# Side-chain swaps in a nanobody modelled against a PilZ domain-containing protein

Target, a PilZ domain-containing protein from Planctomyces sp. SH-PL14: MSLIPEPYPEGMLVLSRSVRESFVVDESIVFTVRRIGTIRATLVRTTADMPFGAEVEIHVDGLRDIGPGLRAVMFPSRPGRIRIGVVASPERHIRRLNPFERPVRPRPPSHDGTASP

Starting nanobody (numbered sequentially, like the target): EVQLVESGGGLVQPGGSLRLSCAASGYTFSTYSHGWYRQAPGKGREFVAAITPRRRTNYADSVKGRFTISRDNSKNTVYLQMNSLRAEDTAVYYCAARPSFIRPEIYWGQGTQVTVSS

A model of the two together, with the target as the first chain:
């Protein structure tokens, strides 16, 4: 078993997330926390071309590949939360996606496919 | 409201074919991504196939080469052509719709049964 020691590796961003919360890379790859276990967690990676996504797994024991040029490790936190260490080259843009925030790039209008109130 | 209604399920022998349809209403069909999931008894829902507004497709490995997803924007309908069916394809098949890969909403149909049995 190997945990990433402090100080964290250069270029690692550590994000705290709960189940169903997300972070986005380059405004184009979204990772959503699906399950948080004791030593591993499941994220769903979605893109415009794979809109229903694929599961990727991260673990406390070290970095795992989660996407092109992206690696991540799990740090335990309080129940229902996870800290995710994400390693990528400096030009990659990584940020939390909160419930009230939209990506920078335009999306199809959300109201066209549903009845108005 | 968003509504998805599947049809075309039934009983078929191994090696046979079925074509599922999913009629959609209540949203701008051409801007949504669509997919098919399936659920065998006692198991969770399993991804089968998806198609984007630009008609890019992706498939579960277990169905590649046998199943084809397509869409007809003029009829607001998504199709799943299933060829070379096997017993393990037996499941309830659900149509799914999603406005974008960033938004959390996935809308589901009620399902259609496919049974592959000799």
């Amino acid at each position: 078993m190997s945990l990433i020691p402090e100080p964290y590796p250069e270029g690692m961003l550590v994000l705290s997330r709960s189940v169903r919360e997300s972070f986005v890379v380059d405004e184009s790859i979204v990772f959503t926390v699906r399950r948080i276990g004791t030593i591993r967690a499941t994220l769903v990676r979605t893109t415009a071309d794979m809109p229903f996504g694929a599961e990727v797994e991260i673990h406390v024991d070290g970095l795992r590949d989660i996407g092109p040029g992206l690696r991540a490790v799990m740090f335990p936190s309080r129940p229902g939360r996870i800290r995710i260490g994400v390693v990528a080259s400096p030009e990659r843009h990584i940020r939390r996606l909160n419930p009230f925030e939209r990506p920078v790039r335009p999306r199809p209008p959300s109201h066209d496919g549903t009845a108005s109130p | 409201e968003v509504q998805l209604v599947e049809s075309g399920g039934g009983l078929v022998q191994p090696g046979g074919s079925l074509r599922l349809s999913c009629a959609a209403s209540g949203y701008t069909f051409s801007t949504y991504s669509h997919g098919w999931y399936r659920q065998a008894p006692g198991k969770g829902r399993e991804f089968v196939a998806a198609i984007t507004p630009r008609r890019r497709t992706n498939y579960a490995d277990s169905v590649k080469g046998r199943f084809t997803i397509s869409r007809d924007n003029s009829k607001n309908t998504v199709y799943l052509q299933m060829n070379s069916l096997r017993a393990e394809d037996t499941a309830v098949y659900y149509c799914a719709a999603r406005p974008s890969f960033i938004r959390p909403e996935i809308y589901w149909g009620q399902g259609t049964q496919v049974t592959v049995s000799s």

All structures and binding effects here were computed and would need confirming by experiment.

## T52A and N58K

The first step made two swaps in the nanobody's CDR2, T52A and N58K. T52 had rested against target D49 and P51, and N58 had hydrogen-bonded to the backbone of target D49. The pair was predicted to destabilize the complex severely. No reliable binding geometry emerged, perhaps because alanine covers less surface and lysine cannot reproduce asparagine's short amide contact.

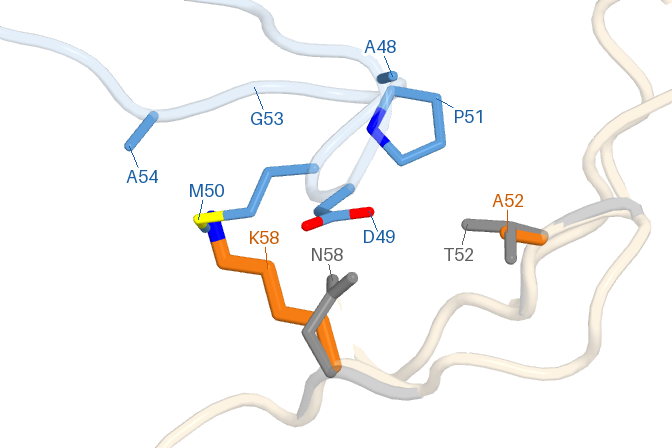
N58K and T52A on the earlier pose near target D49 and P51, with old side chains gray, new ones orange and target residues blue. Here and below, any dashes link polar atoms that lie close in one sampled model; the description keeps to bonds found in a majority of the models.

## A96F and I102Y

In CDR3, A96F replaced a residue touching target F52, and I102Y one touching target V30 and L97. The predicted effect was strongly unfavorable. The variant could not be placed with confidence, and either aromatic ring may have been too bulky for its site.

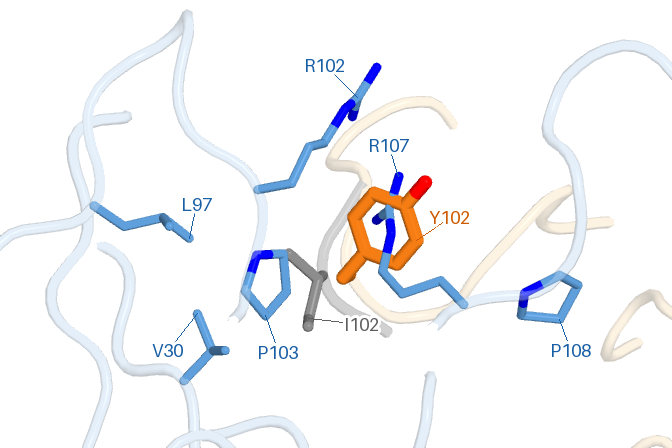
I102Y on the earlier pose, near target V30 and L97.

## S33I, S100R, R103I and I106L

This step combined S33I in CDR1 with S100R, R103I and I106L in CDR3. S33 had touched target P51 and I106 target F52, while S100 had no stable partner and R103 sat near the like-charged target R102. Scored against the target, the variant showed a large predicted loss in affinity and no dependable pose. Any relief of charge repulsion was apparently outweighed.

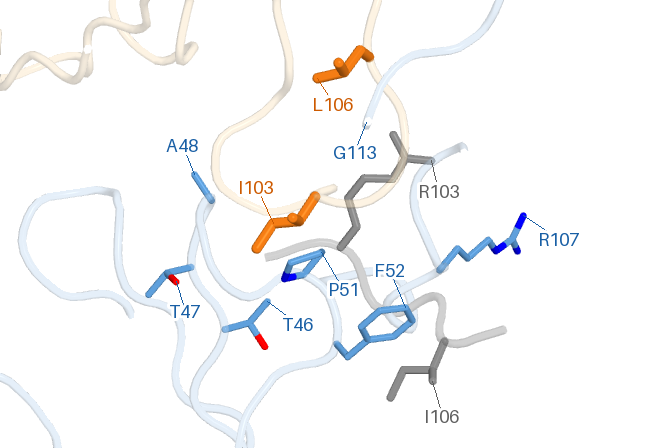
R103I and I106L, with target residues including P51, F52 and R107.

## N58L and I102P

N58L changed the hydrogen-bond partner of target D49, and I102P the side chain against target V30 and L97. Affinity was estimated to be far below that of the parent sequence, the best design so far. The pose was unresolved. Leucine's side chain cannot hydrogen-bond and proline restricts the backbone, so either could have been responsible.

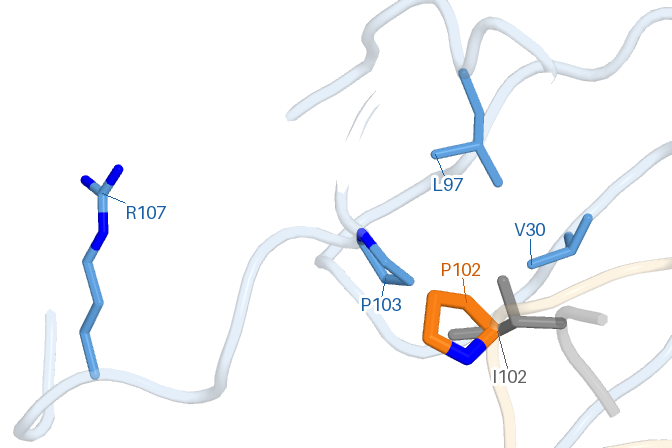
I102P near target V30, L97 and P103.

## F101Y

The binder was next changed by F101Y in CDR3. F101 had contacted target S28, V30, T46, T47, A48 and P51, with a backbone hydrogen bond to T46. What followed was a predicted enhancement of binding, and the variant became the parent sequence. In a shifted pose, Y101 kept all those contacts except S28. Tyrosine's broad ring and polar tip may suit this partly polar patch, although no new bond from the hydroxyl explained the gain.

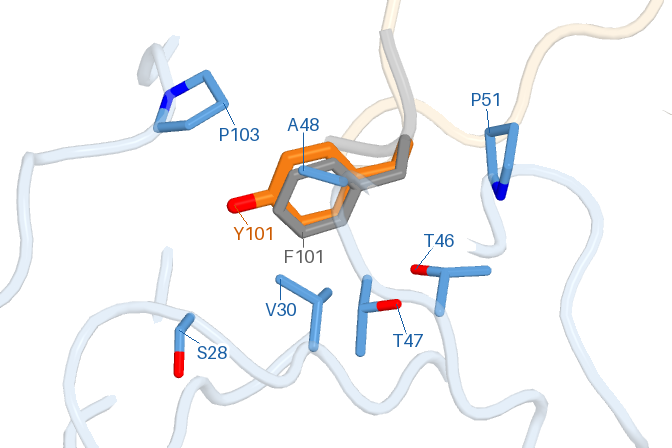
F101Y among target S28, V30, T46, T47, A48 and P51.

## R56N, R98M, Y101Q and I106L

R56N in CDR2 was joined by R98M, Y101Q and I106L in CDR3. R56 had formed a salt bridge with target D49, R98 had hydrogen-bonded to the target P51 backbone, and Y101 had covered the patch around target T46. R98 and I106 had both touched target F52. In the model, the swaps appeared to impair binding greatly. No trustworthy complex formed, plausibly because two positive charges and a ring were removed at once.

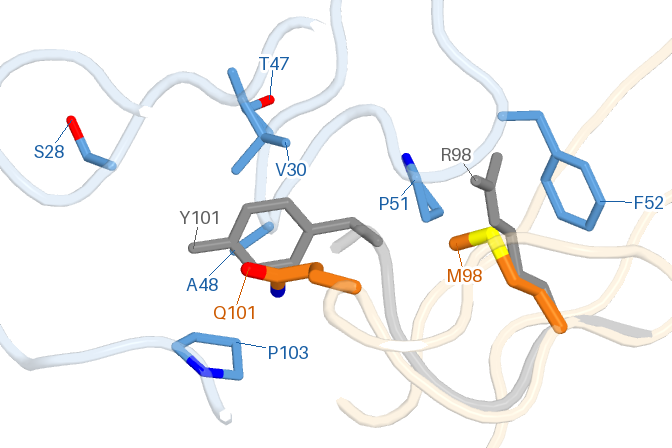
Y101Q and R98M on the earlier pose, near target V30, P51 and F52.

## S33P, I102L, R103W and P104F

The swaps S33P, I102L, R103W and P104F spanned CDR1 and CDR3. S33 had touched target P51, I102 target V30, L97, R102 and P103, and P104 target R20. R103 had hydrogen-bonded to the backbone of target P99. The set was predicted to destabilize the complex heavily, and its geometry was uncertain. Adding one proline and removing another may have reshaped both loops.

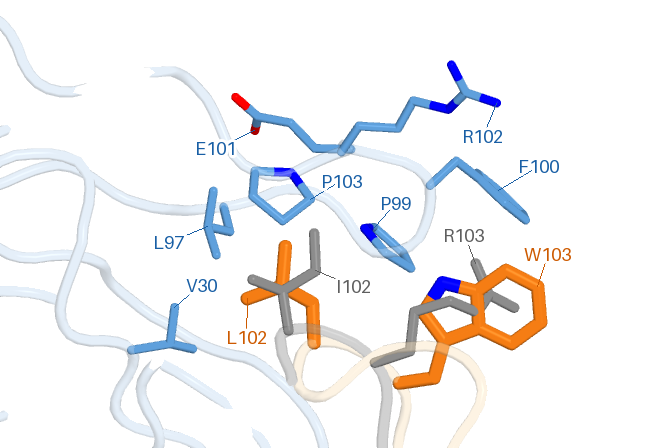
I102L and R103W on the earlier pose, near target V30, L97 and P99.

## S33P, R55G, R98Q and S100N

Here S33P accompanied R55G in CDR2 and R98Q and S100N in CDR3. S33 and R98 had engaged target P51, and R98 also target F52. R55 had no lasting contact, and S100 only grazed target P103. The computed result was highly unfavorable, with no settled pose. Disturbed contacts around target P51 were one possible cause.

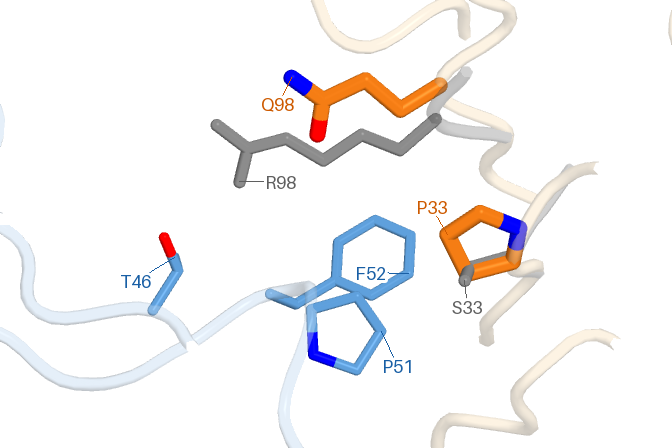
R98Q and S33P on the earlier pose, near target P51 and F52.

## S33M, G35I, A97L and I106L

S33M and G35I in CDR1 were paired with A97L and I106L in CDR3. S33 had adjoined target P51, while target F52 was contacted by I106 and brushed by G35 and A97. The variant registered a large loss in predicted affinity and could not be positioned reliably. Three side chains had grown, probably crowding the space around these target residues.

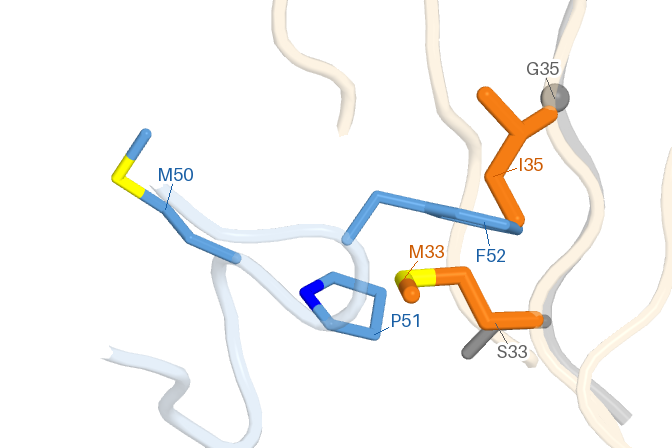
S33M and G35I on the earlier pose, near target M50, P51 and F52.

## A50M

A50M altered a CDR2 residue lying against target F52. Estimated affinity fell far below that of the parent sequence, and no credible pose remained. Since the swap stood alone, it suggested that methionine, though hydrophobic, took up room needed by the target's ring.

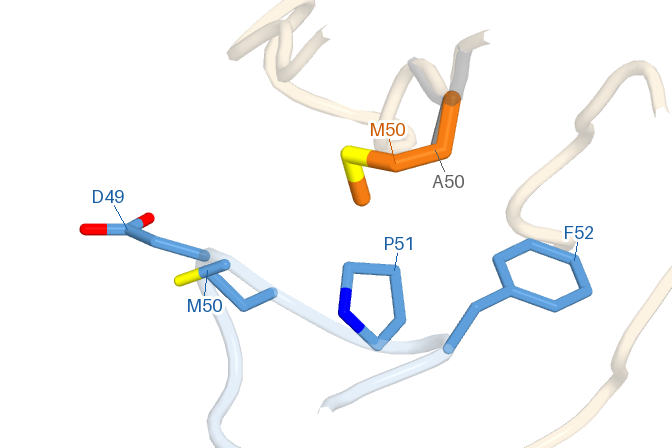
A50M on the earlier pose, beside target P51 and F52.

## S33A, A50G, T52D and I106L

This step applied S33A, A50G, T52D and I106L across all three loops. S33 had touched target P51, T52 target D49 and P51, and both A50 and I106 target F52. Severe impairment of binding was predicted, without a well-defined complex. The new aspartate may have repelled target D49, and glycine may have left a gap beside target F52.

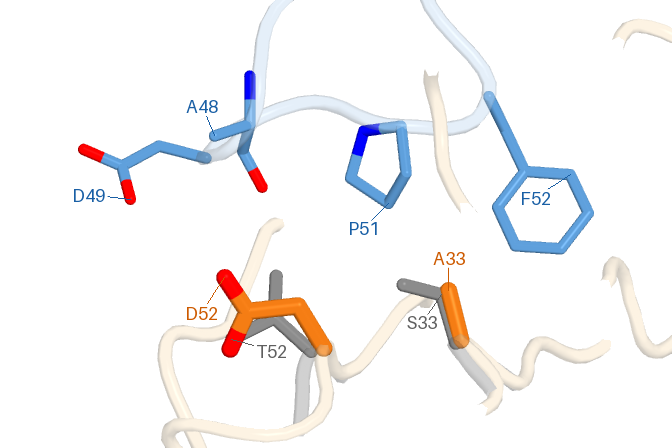
T52D and S33A on the earlier pose, near target D49 and P51.

## R56K and R98K

R56K changed the salt-bridge partner of target D49. R98K changed the residue that touched target F52 and hydrogen-bonded to the target P51 backbone. The pair appeared to improve modelled binding greatly and was carried into the parent sequence. K56 lay against target D49, and K98 against target P51 and F52, but neither polar bond persisted. The slimmer lysines may have fitted better while retaining positive charge, though the contacts did not account for so large a gain.

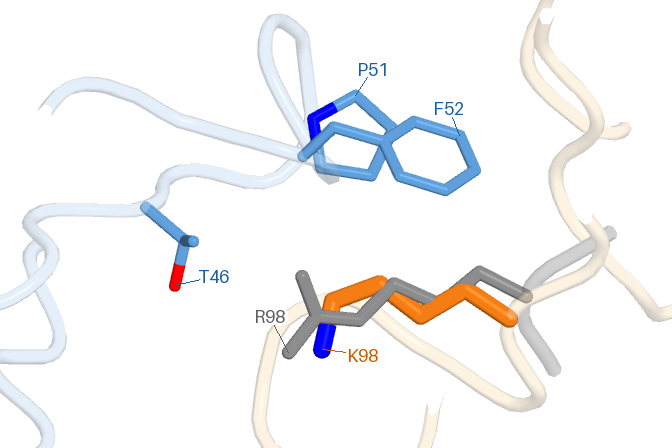
R98K near target T46, P51 and F52.

## Y101V and I106S

Y101V and I106S both fell in CDR3. Y101 had spanned target V30, T46 to A48, P51 and P103, and I106 had met target F52. The swaps were computed to destabilize the complex drastically. No convincing pose was found, likely because both smaller side chains gave up nonpolar contact.

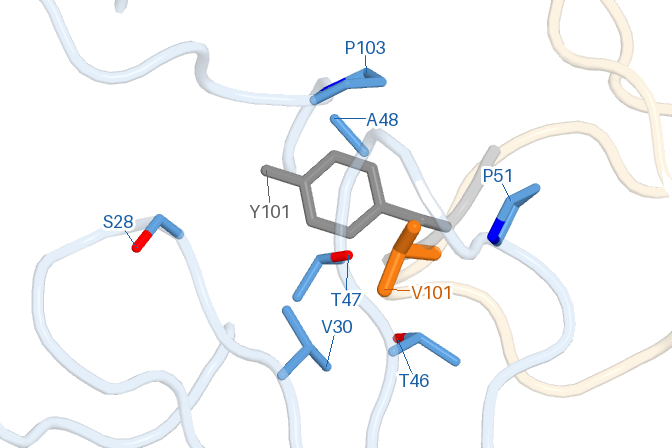
Y101V on the earlier pose, near target V30, T46 and P51.

## K56R, P99V, R103D and E105D

K56R restored the CDR2 arginine, alongside P99V, R103D and E105D in CDR3. K56 had touched target D49, and binder P99 had no regular partner. R103 had bonded to the backbone of target P99, while E105 only skimmed target R20. The combination was predicted to be favorable and became the parent sequence.

The pose shifted. R56 regained its salt bridge to target D49, V99 met target P103, D103 formed a salt bridge with target R105, and D105 formed them with target R20 and R105. Elsewhere, K98 hydrogen-bonded to the target P51 backbone, V2 reached target P106 and P104 reached target T32, while S100 and I102 lost some contacts. Acidic residues plausibly suited this arginine-rich surface, but the step did not separate the four contributions.

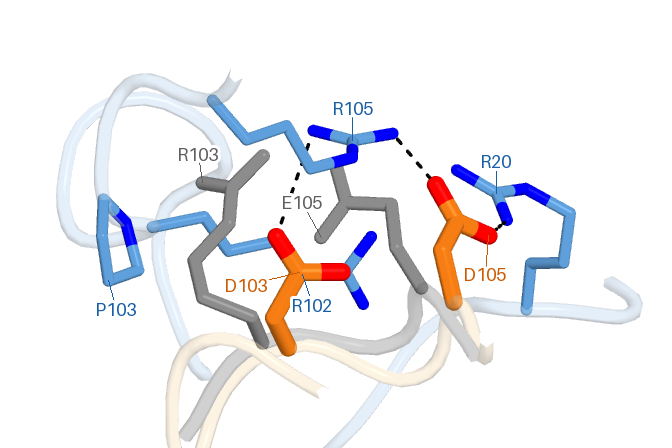
R103D and E105D near target R20, R102 and R105, with the old binder laid onto the new pose.

## D103W

D103W replaced a CDR3 aspartate that had formed a salt bridge with target R105. The variant showed a loss in predicted affinity. W103 lay against target R102 and P103 instead, and that packing apparently did not make up for the lost charge pair.

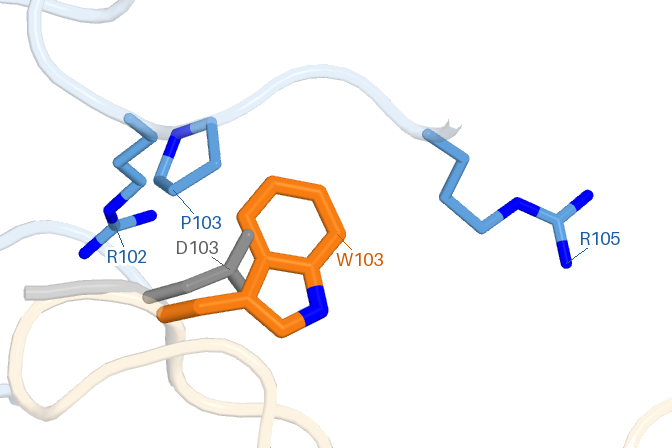
D103W near target R102, P103 and R105.

## D105N

D105N changed the CDR3 residue that had formed salt bridges with target R20 and R105. Affinity was estimated to be close to that of the parent sequence, which was retained. N105 still touched target R105 and hydrogen-bonded to it. Binder Y32 gained contact with target P106, whereas R56 and N58 lost their bonds to target D49, and Y107 its bond to target P106. A neutral polar group therefore seemed sufficient here.

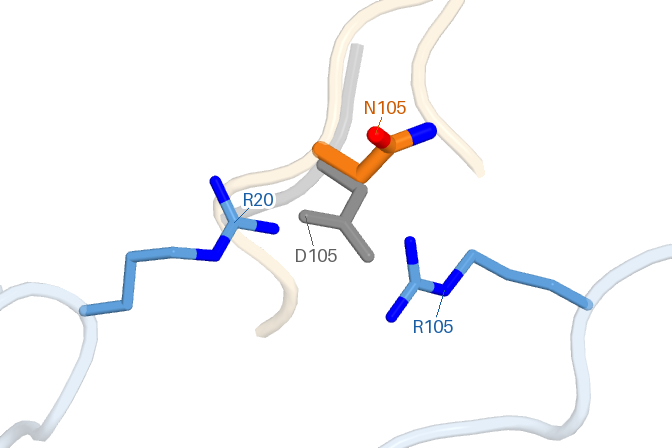
D105N near target R20 and R105.

## What the predictions favor

The best design carried R98K, P99V, F101Y, R103D and E105D. It was predicted to bind far better than the starting nanobody, with a confidently modelled interface.

Final sequence: EVQLVESGGGLVQPGGSLRLSCAASGYTFSTYSHGWYRQAPGKGREFVAAITPRRRTNYADSVKGRFTISRDNSKNTVYLQMNSLRAEDTAVYYCAAKVSYIDPDIYWGQGTQVTVSS

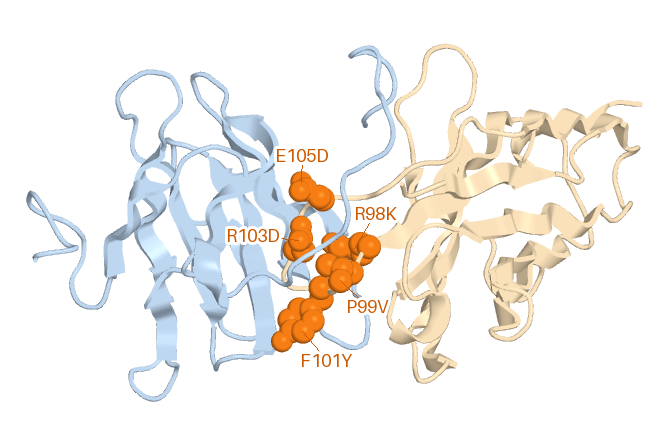
The final complex, with the target pale blue, the binder pale orange and side chains that differ from the start as orange spheres.

The predictions favor a snug hydrophobic pocket for target F52, lined by binder Y37, F47, A50, A96, K98 and I106. Extra bulk there is best avoided, most clearly at position 50. Around target D49 and P51, the favored designs kept small residues at binder positions 33 and 52, asparagine at 58 and a positive side chain at 56. Lysine at 98 belonged to the largest predicted gain, though it was never introduced alone.

In CDR3, the predictions favor an aromatic ring at 101, tyrosine over phenylalanine, with I102 beside it against target V30. Facing target R105, they favor aspartate over tryptophan at 103, while 105 accepts aspartate or asparagine. Prolines at 33 or 102 and leucine at 106 appeared only in poorly predicted combinations, so they warrant caution, although their individual effects remain unknown.